# Designing a minibinder against a Gemmatimonadota transcriptional repressor

The target is a transcriptional repressor from a Gemmatimonadota bacterium.

Target sequence: MDSSTKNNFRRVLAKHGQRYTRQRDVVFSIVSKTAAHPTAEKIYLEARSLLPSISLATVYKNLDTLVSCGLAKRVSHVDGSSRYCCRSDPHHHATCLGCGSVSDIPGTLGAEELSKVHTQARDFTITGYELELNGYCPKCNPSSFS

Starting binder sequence: MRVIVRNVDSGQEWRAELLRIVEVGDKWYAILVMEFGDKLVPEIAEIRWDEDENAYAYRDNNGDLLAIRPDLN

In silico complex, binder last:
């Protein structure tokens, strides 16, 4: 992690009452350097190569901390597992119901789509949304076999 | 026993099951099963009484101080 990224990491942690630790740095670095959406267990196995004494519980606690600070997102998977993502650009995740692969879908919902939700919300004030997409990748798409 | 494990400095909390407390030598250990969503992860914690927290506490792998209290909910 370069020095300007590391300085921002420390600043965001401190803003949320969290100390910088080497263990947090390693966990954050592993998640931020991949486009794959790793599980905590995969992150743990990679972290051990740098920090042999790190425990699985520490990895989970650090991931919870990163999510609470807005430095990472937790992504639901159809198999029930949680996956982790550090991408800063707006995007959503689509899960293949056939094979379980997860794809990044760039962008956000447009104002027109969001205004439809606001119209139906009446007395409820909407401050944000989460979009969970499920479907079929090209290899698993049922219509490609018809 | 159901417990709350709380980071003393940040206030972040986790639910856990305290399975037992054991003495090995002159040290005391809490055997915990931490809950992370639907995942259950064991943790063995060398505990000491913390006077400021009025609770048993331990330092984890990060060096964070974590207090253990009964989960009354």
């Amino acid at each position: 992690m370069d020095s300007s990224t590391k300085n921002n990491f420390r600043r965001v942690l401190a803003k949320h009452g969290q100390r910088y630790t080497r263990q947090r740095d390693v966990v954050f670095s592993i998640v931020s350097k991949t486009a794959a959406h790793p599980t905590a267990e995969k992150i743990y196995l990679e972290a051990r190569s740098l920090l042999p004494s790190i425990s699985l519980a520490t990895v989970y606690k650090n991931l919870d901390t990163l999510v609470s600070c807005g430095l990472a997102k937790r992504v639901s998977h159809v198999d029930g597992s949680s996956r982790y993502c550090c991408r800063s650009d707006p995007h959503h995740h689509a899960t293949c119901l056939g094979c379980g692969s997860v794809s990044d879908i760039p962008g956000t919902l447009g104002a027109e789509e969001l205004s439809k939700v606001h119209t139906q919300a009446r007395d409820f004030t909407i401050t944000g949304y989460e979009l969970e997409l499920n479907g079929y990748c090209p290899k698993c798409n049922p219509s490609s076999f018809s | 026993m159901r417990v709350i494990v709380r980071n003393v400095d940040s206030g972040q909390e986790w639910r856990a099951e305290l399975l037992r407390i054991v003495e090995v030598g002159d040290k005391w250990y809490a055997i915990l099963v931490m809950e992370f969503g639907d995942k259950l992860v064991p943790e063995i914690a060398e505990i000491r009484w913390d006077e400021d927290e009025n609770a048993y506490a331990y330092r984890d792998n990060n060096g964070d101080l974590l207090a253990i209290r009964p989960d009354l909910n």

Every structure here is predicted, and every statement about binding is inferred from those predictions rather than measured.

## The binder's loop near target T58

Trial 1 makes the change N61D in a binder loop. N61 rests against target T58 and hydrogen-bonds to the backbone of target S55, while its own backbone bonds to target Q23. The variant is expected to be a stronger binder and becomes the current lead. D61 keeps those contacts and adds hydrogen bonds to the S55 and T58 side chains, probably because a carboxylate is a good acceptor for their hydroxyls.

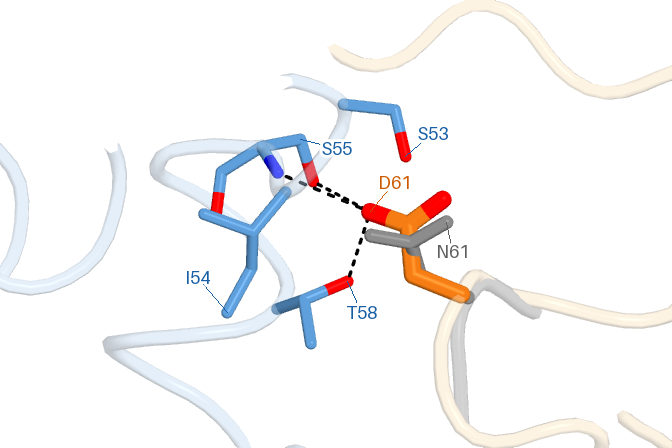
N61D beside target S55 and T58, with the old side chain gray, the new one orange and target residues blue. Each close-up shows one of several predicted models, with close polar atoms joined by dashes; the text counts only contacts that most of the models share.

## The strands facing target A57, Y60 and K61

Trial 2 tests F36V+L66Q. Binder F36, on strand 3, lies against target A57, Y60 and K61, and binder L66, on strand 7, also touches K61. This pair is expected to give a far weaker binder. No reliable complex is predicted, so neither change can be singled out.

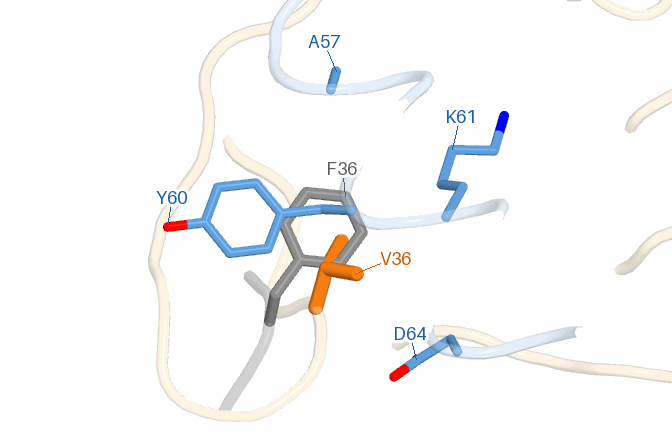
F36V with target A57, Y60, K61 and D64.

Trial 3 combines V41M+E43F+L66M. On binder strand 4, V41 contacts target L56, A57 and Y60, while E43 touches A57 and forms a salt bridge with target K61, the residue L66 leans on. The result is expected to be a much weaker binder, and its placement on the target is uncertain. Crowding and the loss of a negative charge are both possible causes.

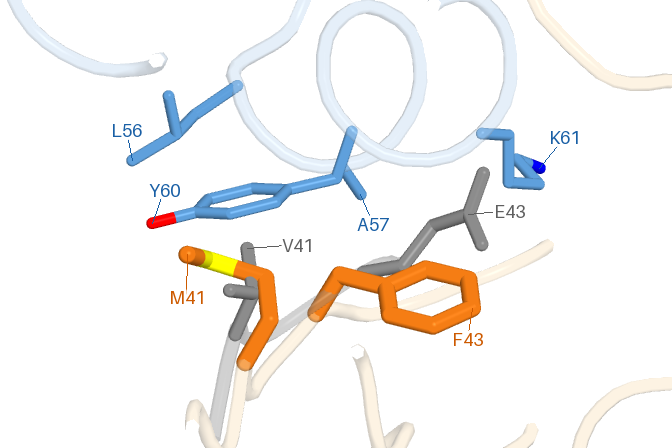
V41M+E43F with target L56, A57, Y60 and K61.

Trial 4, E43Y, replaces only the glutamate that meets target A57 and K61. It is expected to be a weaker binder than the current lead. Y43 settles against target S55 and A57, but a neutral ring cannot form the salt bridge, and its packing apparently does not compensate.

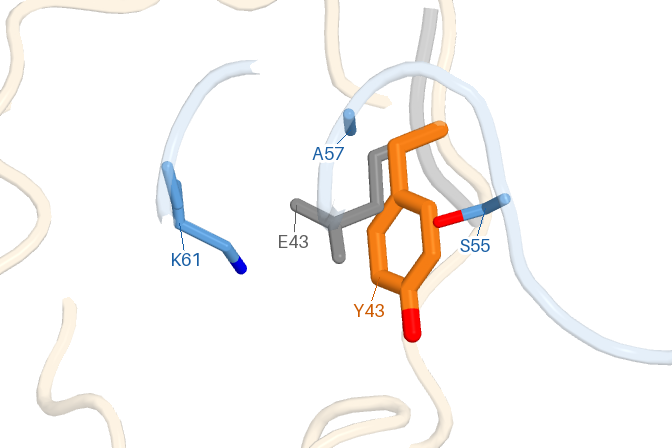
E43Y with target S55, A57 and K61.

Trial 5, F36L, exchanges the ring lying across target A57, Y60 and K61 for an aliphatic side chain. A far weaker binder is expected. There is no dependable pose to inspect, but the result suggests that being hydrophobic is not enough here.

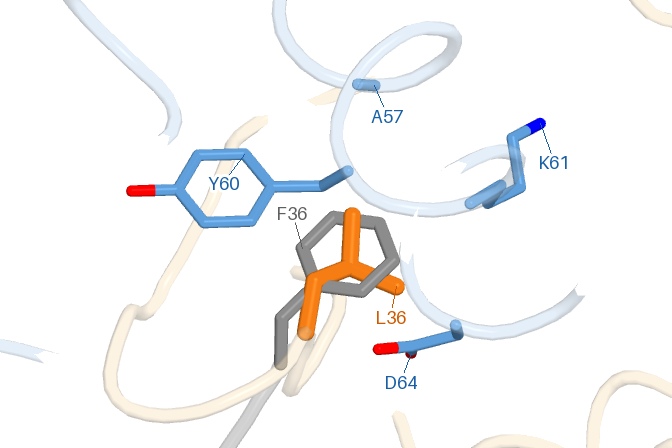
F36L near target A57, Y60 and K61.

Trial 6 puts a beta-branched residue in place of the same ring, with F36I. This too is expected to be a far weaker binder, with no trustworthy placement. Isoleucine probably cannot reproduce the broad, flat face that phenylalanine offers the target helix.

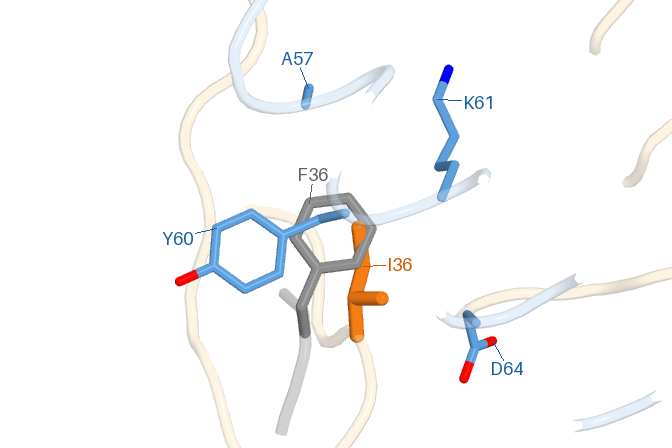
F36I near target A57, Y60 and K61.

Trial 7, F36Y, keeps that ring and adds a hydroxyl. The variant is expected to be a much weaker binder, and again the complex is uncertain. The site may lack room or a bonding partner for the hydroxyl, though no contacts are available to show this. The current lead keeps F36.

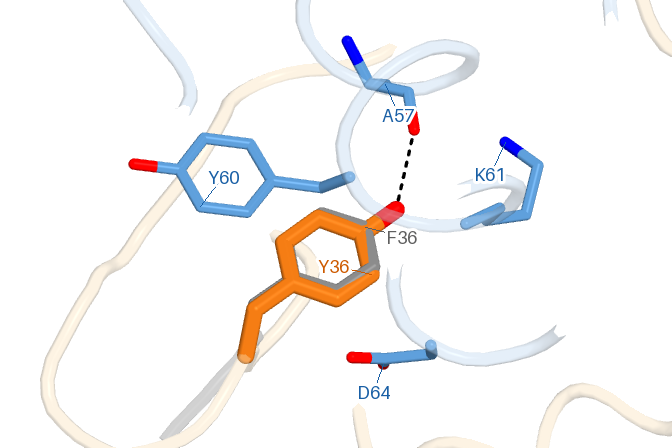
F36Y near target A57, Y60 and K61.

Trial 8 makes M34Y+V41A+G63D. Binder M34, on strand 3, only grazes target K61; V41 touches target L56, A57 and Y60; and the backbone of G63, on strand 7, bonds to target R19. The combination is expected to be a stronger binder, and all three changes enter the current lead.

Y34 lies against A57 and K61, A41 loses Y60, and D63 keeps the backbone bond. Binder K39 also gains a salt bridge to target E41, and binder E43 a hydrogen bond to target S55. Fuller packing by tyrosine is a plausible contributor, but the trial does not isolate it.

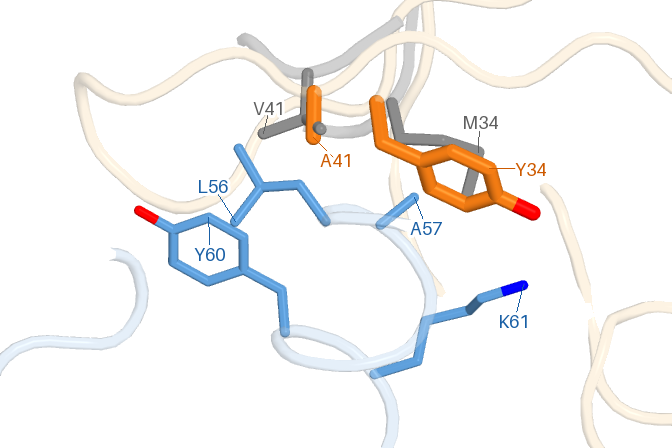
M34Y+V41A with target L56, A57, Y60 and K61.

## Strand 2, the loop and the central patch

Trial 9 tests Q12M+A41V. Binder Q12, on strand 2, hydrogen-bonds to target Q18 and T65, and binder A41 touches target L56 and A57. Expected to be a stronger binder, this design becomes the current lead.

M12 lies along target D64, T65 and S68, and the restored V41 reaches target Y60 again. Binder Y58 gains a hydrogen bond to target K61, while binder K39 loses its salt bridge. Broader packing may outweigh the lost polar contacts, although either change could be responsible.

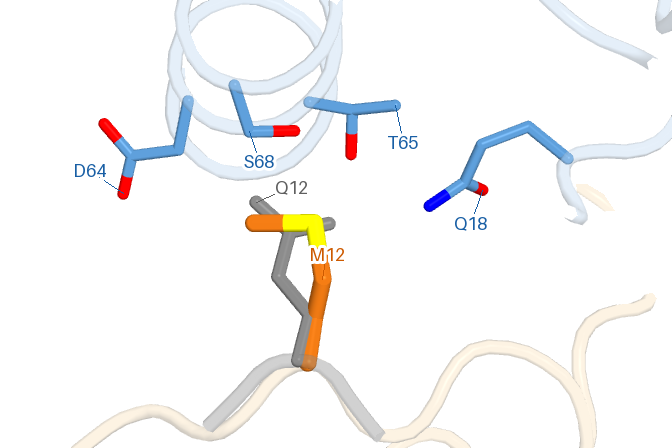
Q12M with target Q18, D64, T65 and S68.

Trial 10, N62Q, lengthens a binder loop residue that hydrogen-bonds to target T21 and target N62. The variant is expected to be a stronger binder and takes over as the current lead. Q62 keeps those bonds, adds one from its backbone to target R19, and nestles against target T21, Q23 and T58. Binder K39 regains its salt bridge, while binder Y58 and L66 lose their respective bond and packing with target K61. The likely benefit is closer packing with the loop's hydrogen bonds preserved.

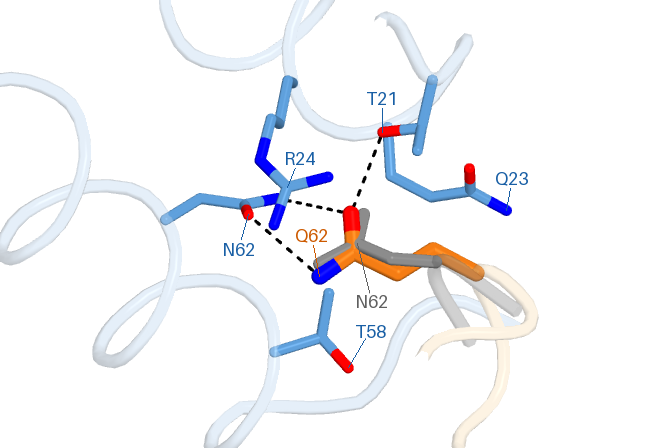
N62Q with target T21, Q23, T58 and N62.

Trial 11, M12Y, replaces the methionine that now touches target D64 and S68. A weaker binder is expected. Y12 touches the same residues, so the contacts do not explain the difference.

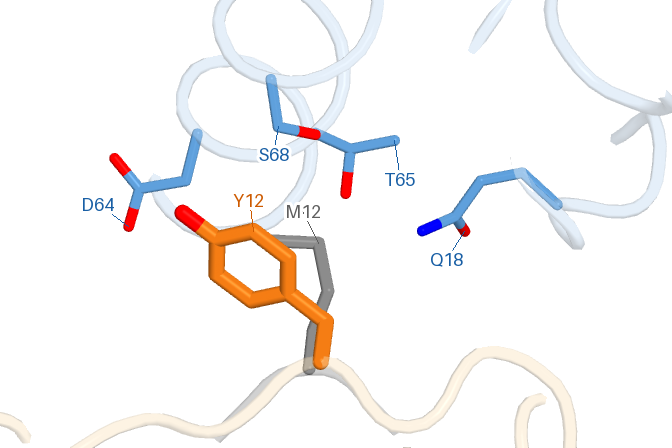
M12Y with target D64, T65 and S68.

Trial 12, F36N, puts a small amide where the ring meets target A57, Y60 and K61. The design is expected to be a far weaker binder. N36 retains only Y60 of these and hydrogen-bonds to target S82 and Y84. Binder Y34 shifts from A57 to Y60 and bonds to K61, while binder K39 loses its contacts. The new polar bonds seem a poor substitute for phenylalanine's packing.

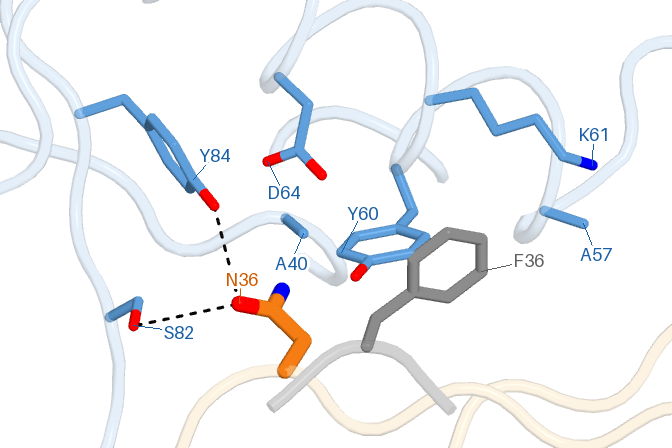
F36N with target A57, Y60, K61, S82 and Y84.

Trial 13, Q62D, shortens and charges the loop residue that contacts target R19, T21, Q23, T58 and N62. It is expected to bind about as well as the current lead, which keeps Q62. D62 preserves the hydrogen bonds and the packing with T21 and Q23, and binder L66 touches target K61 again. The lost contact with T58 appears dispensable or compensated.

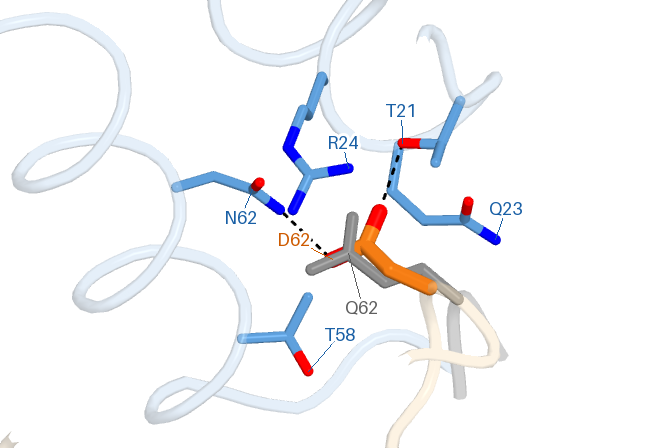
Q62D with target T21, Q23, T58 and N62.

Trial 14 pairs M12T+Y58N. Binder M12 rests on target D64 and S68, and binder Y58, on strand 6, just brushes target K61. Together they are expected to make a weaker binder. T12 trades that packing for a hydrogen bond to target Q18, and N58 makes no consistent contact. Binder F36 also loses target A57, and binder K39 its salt bridge. Reduced packing may be the cost, but either change could cause it.

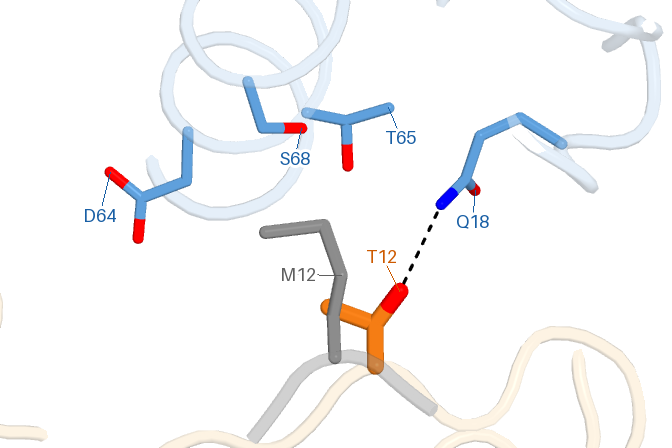
M12T with target Q18, D64 and S68.

## The binder's charged side chains

Trial 15, D64I, removes the strand 7 aspartate that forms salt bridges with target R19 and R24. Binding is expected to be about the same, and the current lead stands. I64 leans on target T21. Binder Y34, Y58 and D60 gain hydrogen bonds, while binder D61 loses its bonds to target Q23 and the S55 backbone, and binder K39 its salt bridge. These gains and losses may roughly cancel.

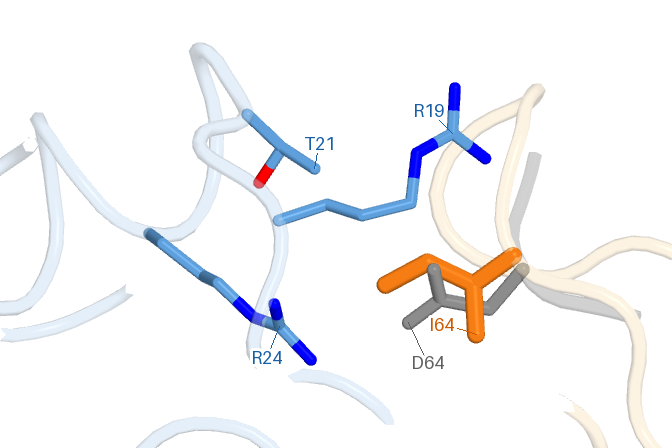
Binder D64I with target R19, T21 and R24.

Trial 16 makes K39W+Q62N. Binder K39, on strand 4, pairs with target E41 and lies against target Y60, while binder Q62 bonds and packs around target T21. This design is expected to be a far weaker binder. W39 has no salt bridge and scarcely reaches Y60, and binder N62 keeps the hydrogen bonds without the packing. Both losses could matter, and renewed contacts from binder Y58 and L66 to target K61 apparently do not offset them.

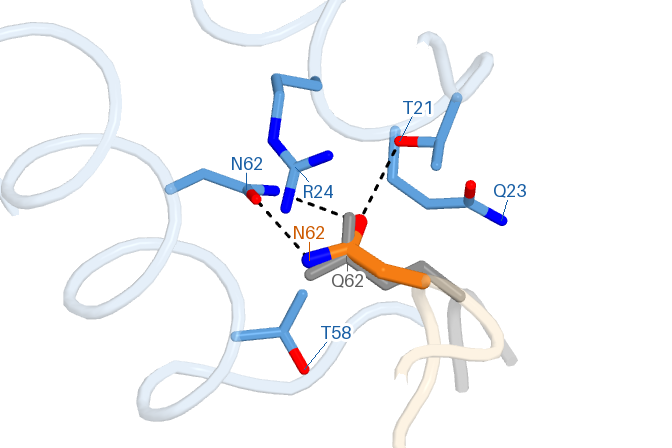
Q62N with target T21, Q23, T58 and N62.

Trial 17, M12H+K39Y, replaces the methionine on target D64 and S68 and the lysine on target E41 and Y60. A much weaker binder is expected. H12 touches only D64, and Y39 only Y60. Like trial 16, this hints that position 39 prefers lysine to a ring, but neither trial changes it alone.

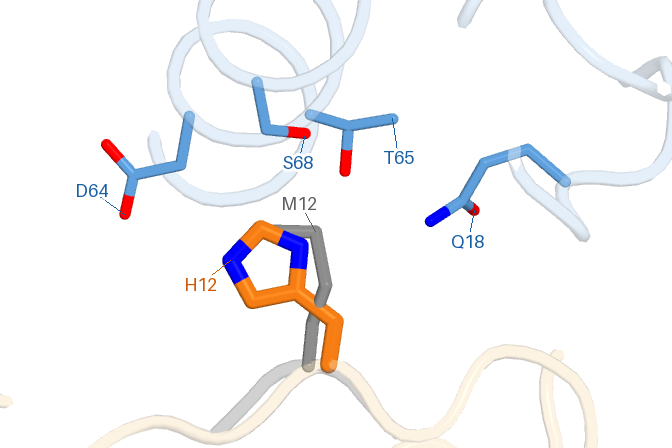
M12H with target D64, T65 and S68.

Trial 18 tests Y58F+D60R on strand 6, where Y58 grazes target K61 and D60 forms a salt bridge with it. The variant is expected to be a far weaker binder and cannot be placed reliably. Repulsion between the new arginine and K61 is a reasonable guess, although Y58F may contribute.

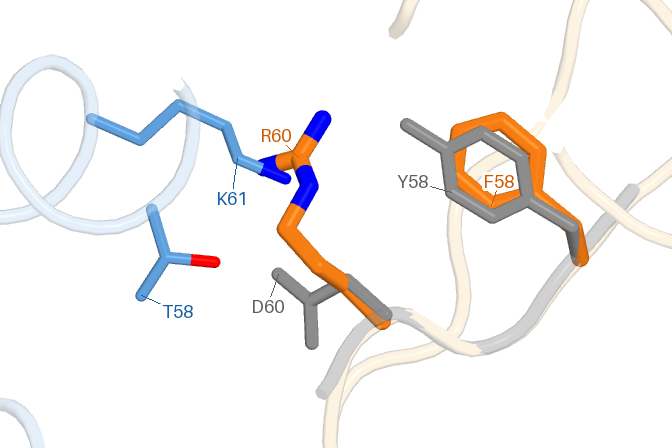
Y58F+D60R laid onto the earlier design's pose, with target T58 and K61.

Trial 19, D63G, restores glycine where the binder's backbone bonds to target R19. It is expected to be an about equally strong binder, so the current lead keeps D63. G63 makes the same bond, which suggests that the side chain matters little.

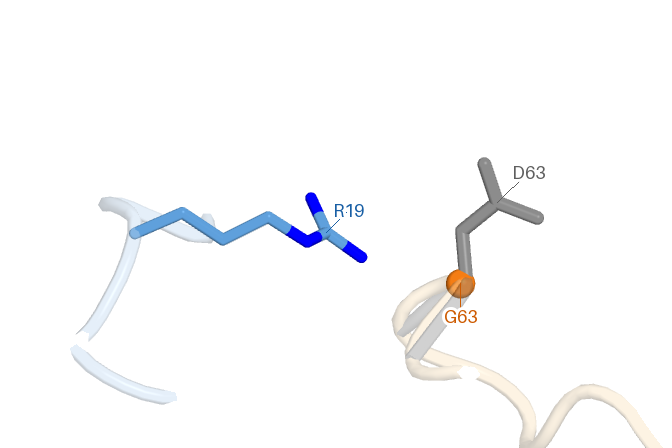
D63G with target R19.

## The whole interface

The best design is the one from trial 10. It carries Q12M+M34Y+N61D+N62Q+G63D and is expected to be a far stronger binder than the starting design.

Final binder sequence: MRVIVRNVDSGMEWRAELLRIVEVGDKWYAILVYEFGDKLVPEIAEIRWDEDENAYAYRDDQDDLLAIRPDLN

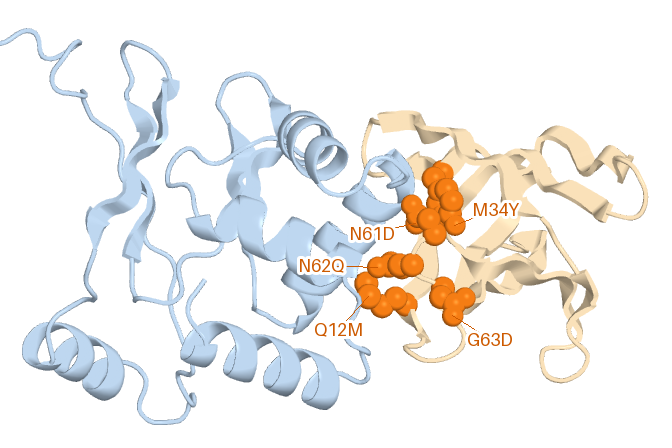
The final complex, with the target pale blue, the binder pale orange and side chains that differ from the start as orange spheres.

The predictions favor a binder that covers the target helix at L56, A57, Y60 and K61 with closely fitting side chains. Binder F36 is the clearest requirement: leucine, isoleucine, tyrosine and asparagine are each expected to give a far weaker binder. Binder W14, Y34 and V41 complete the patch, though W14 is never varied and the other two change only in combinations. At binder position 12, methionine is favored over tyrosine.

In the binder's loop, the predictions favor aspartate at 61, facing target S55 and T58, and glutamine or aspartate at 62, both of which combine hydrogen bonds with packing on target T21 and Q23. Strand 7 is more tolerant, accepting glycine at 63 or isoleucine at 64.

Around the patch, the favored designs keep acidic binder residues at 43 and 60, near target S55 and K61, and lysine at 39, near target E41 and Y60. Tyrosine at 43 is best avoided. So, on the less certain evidence of combined changes, are rings at 39, a positive charge at 60, and threonine or histidine at 12.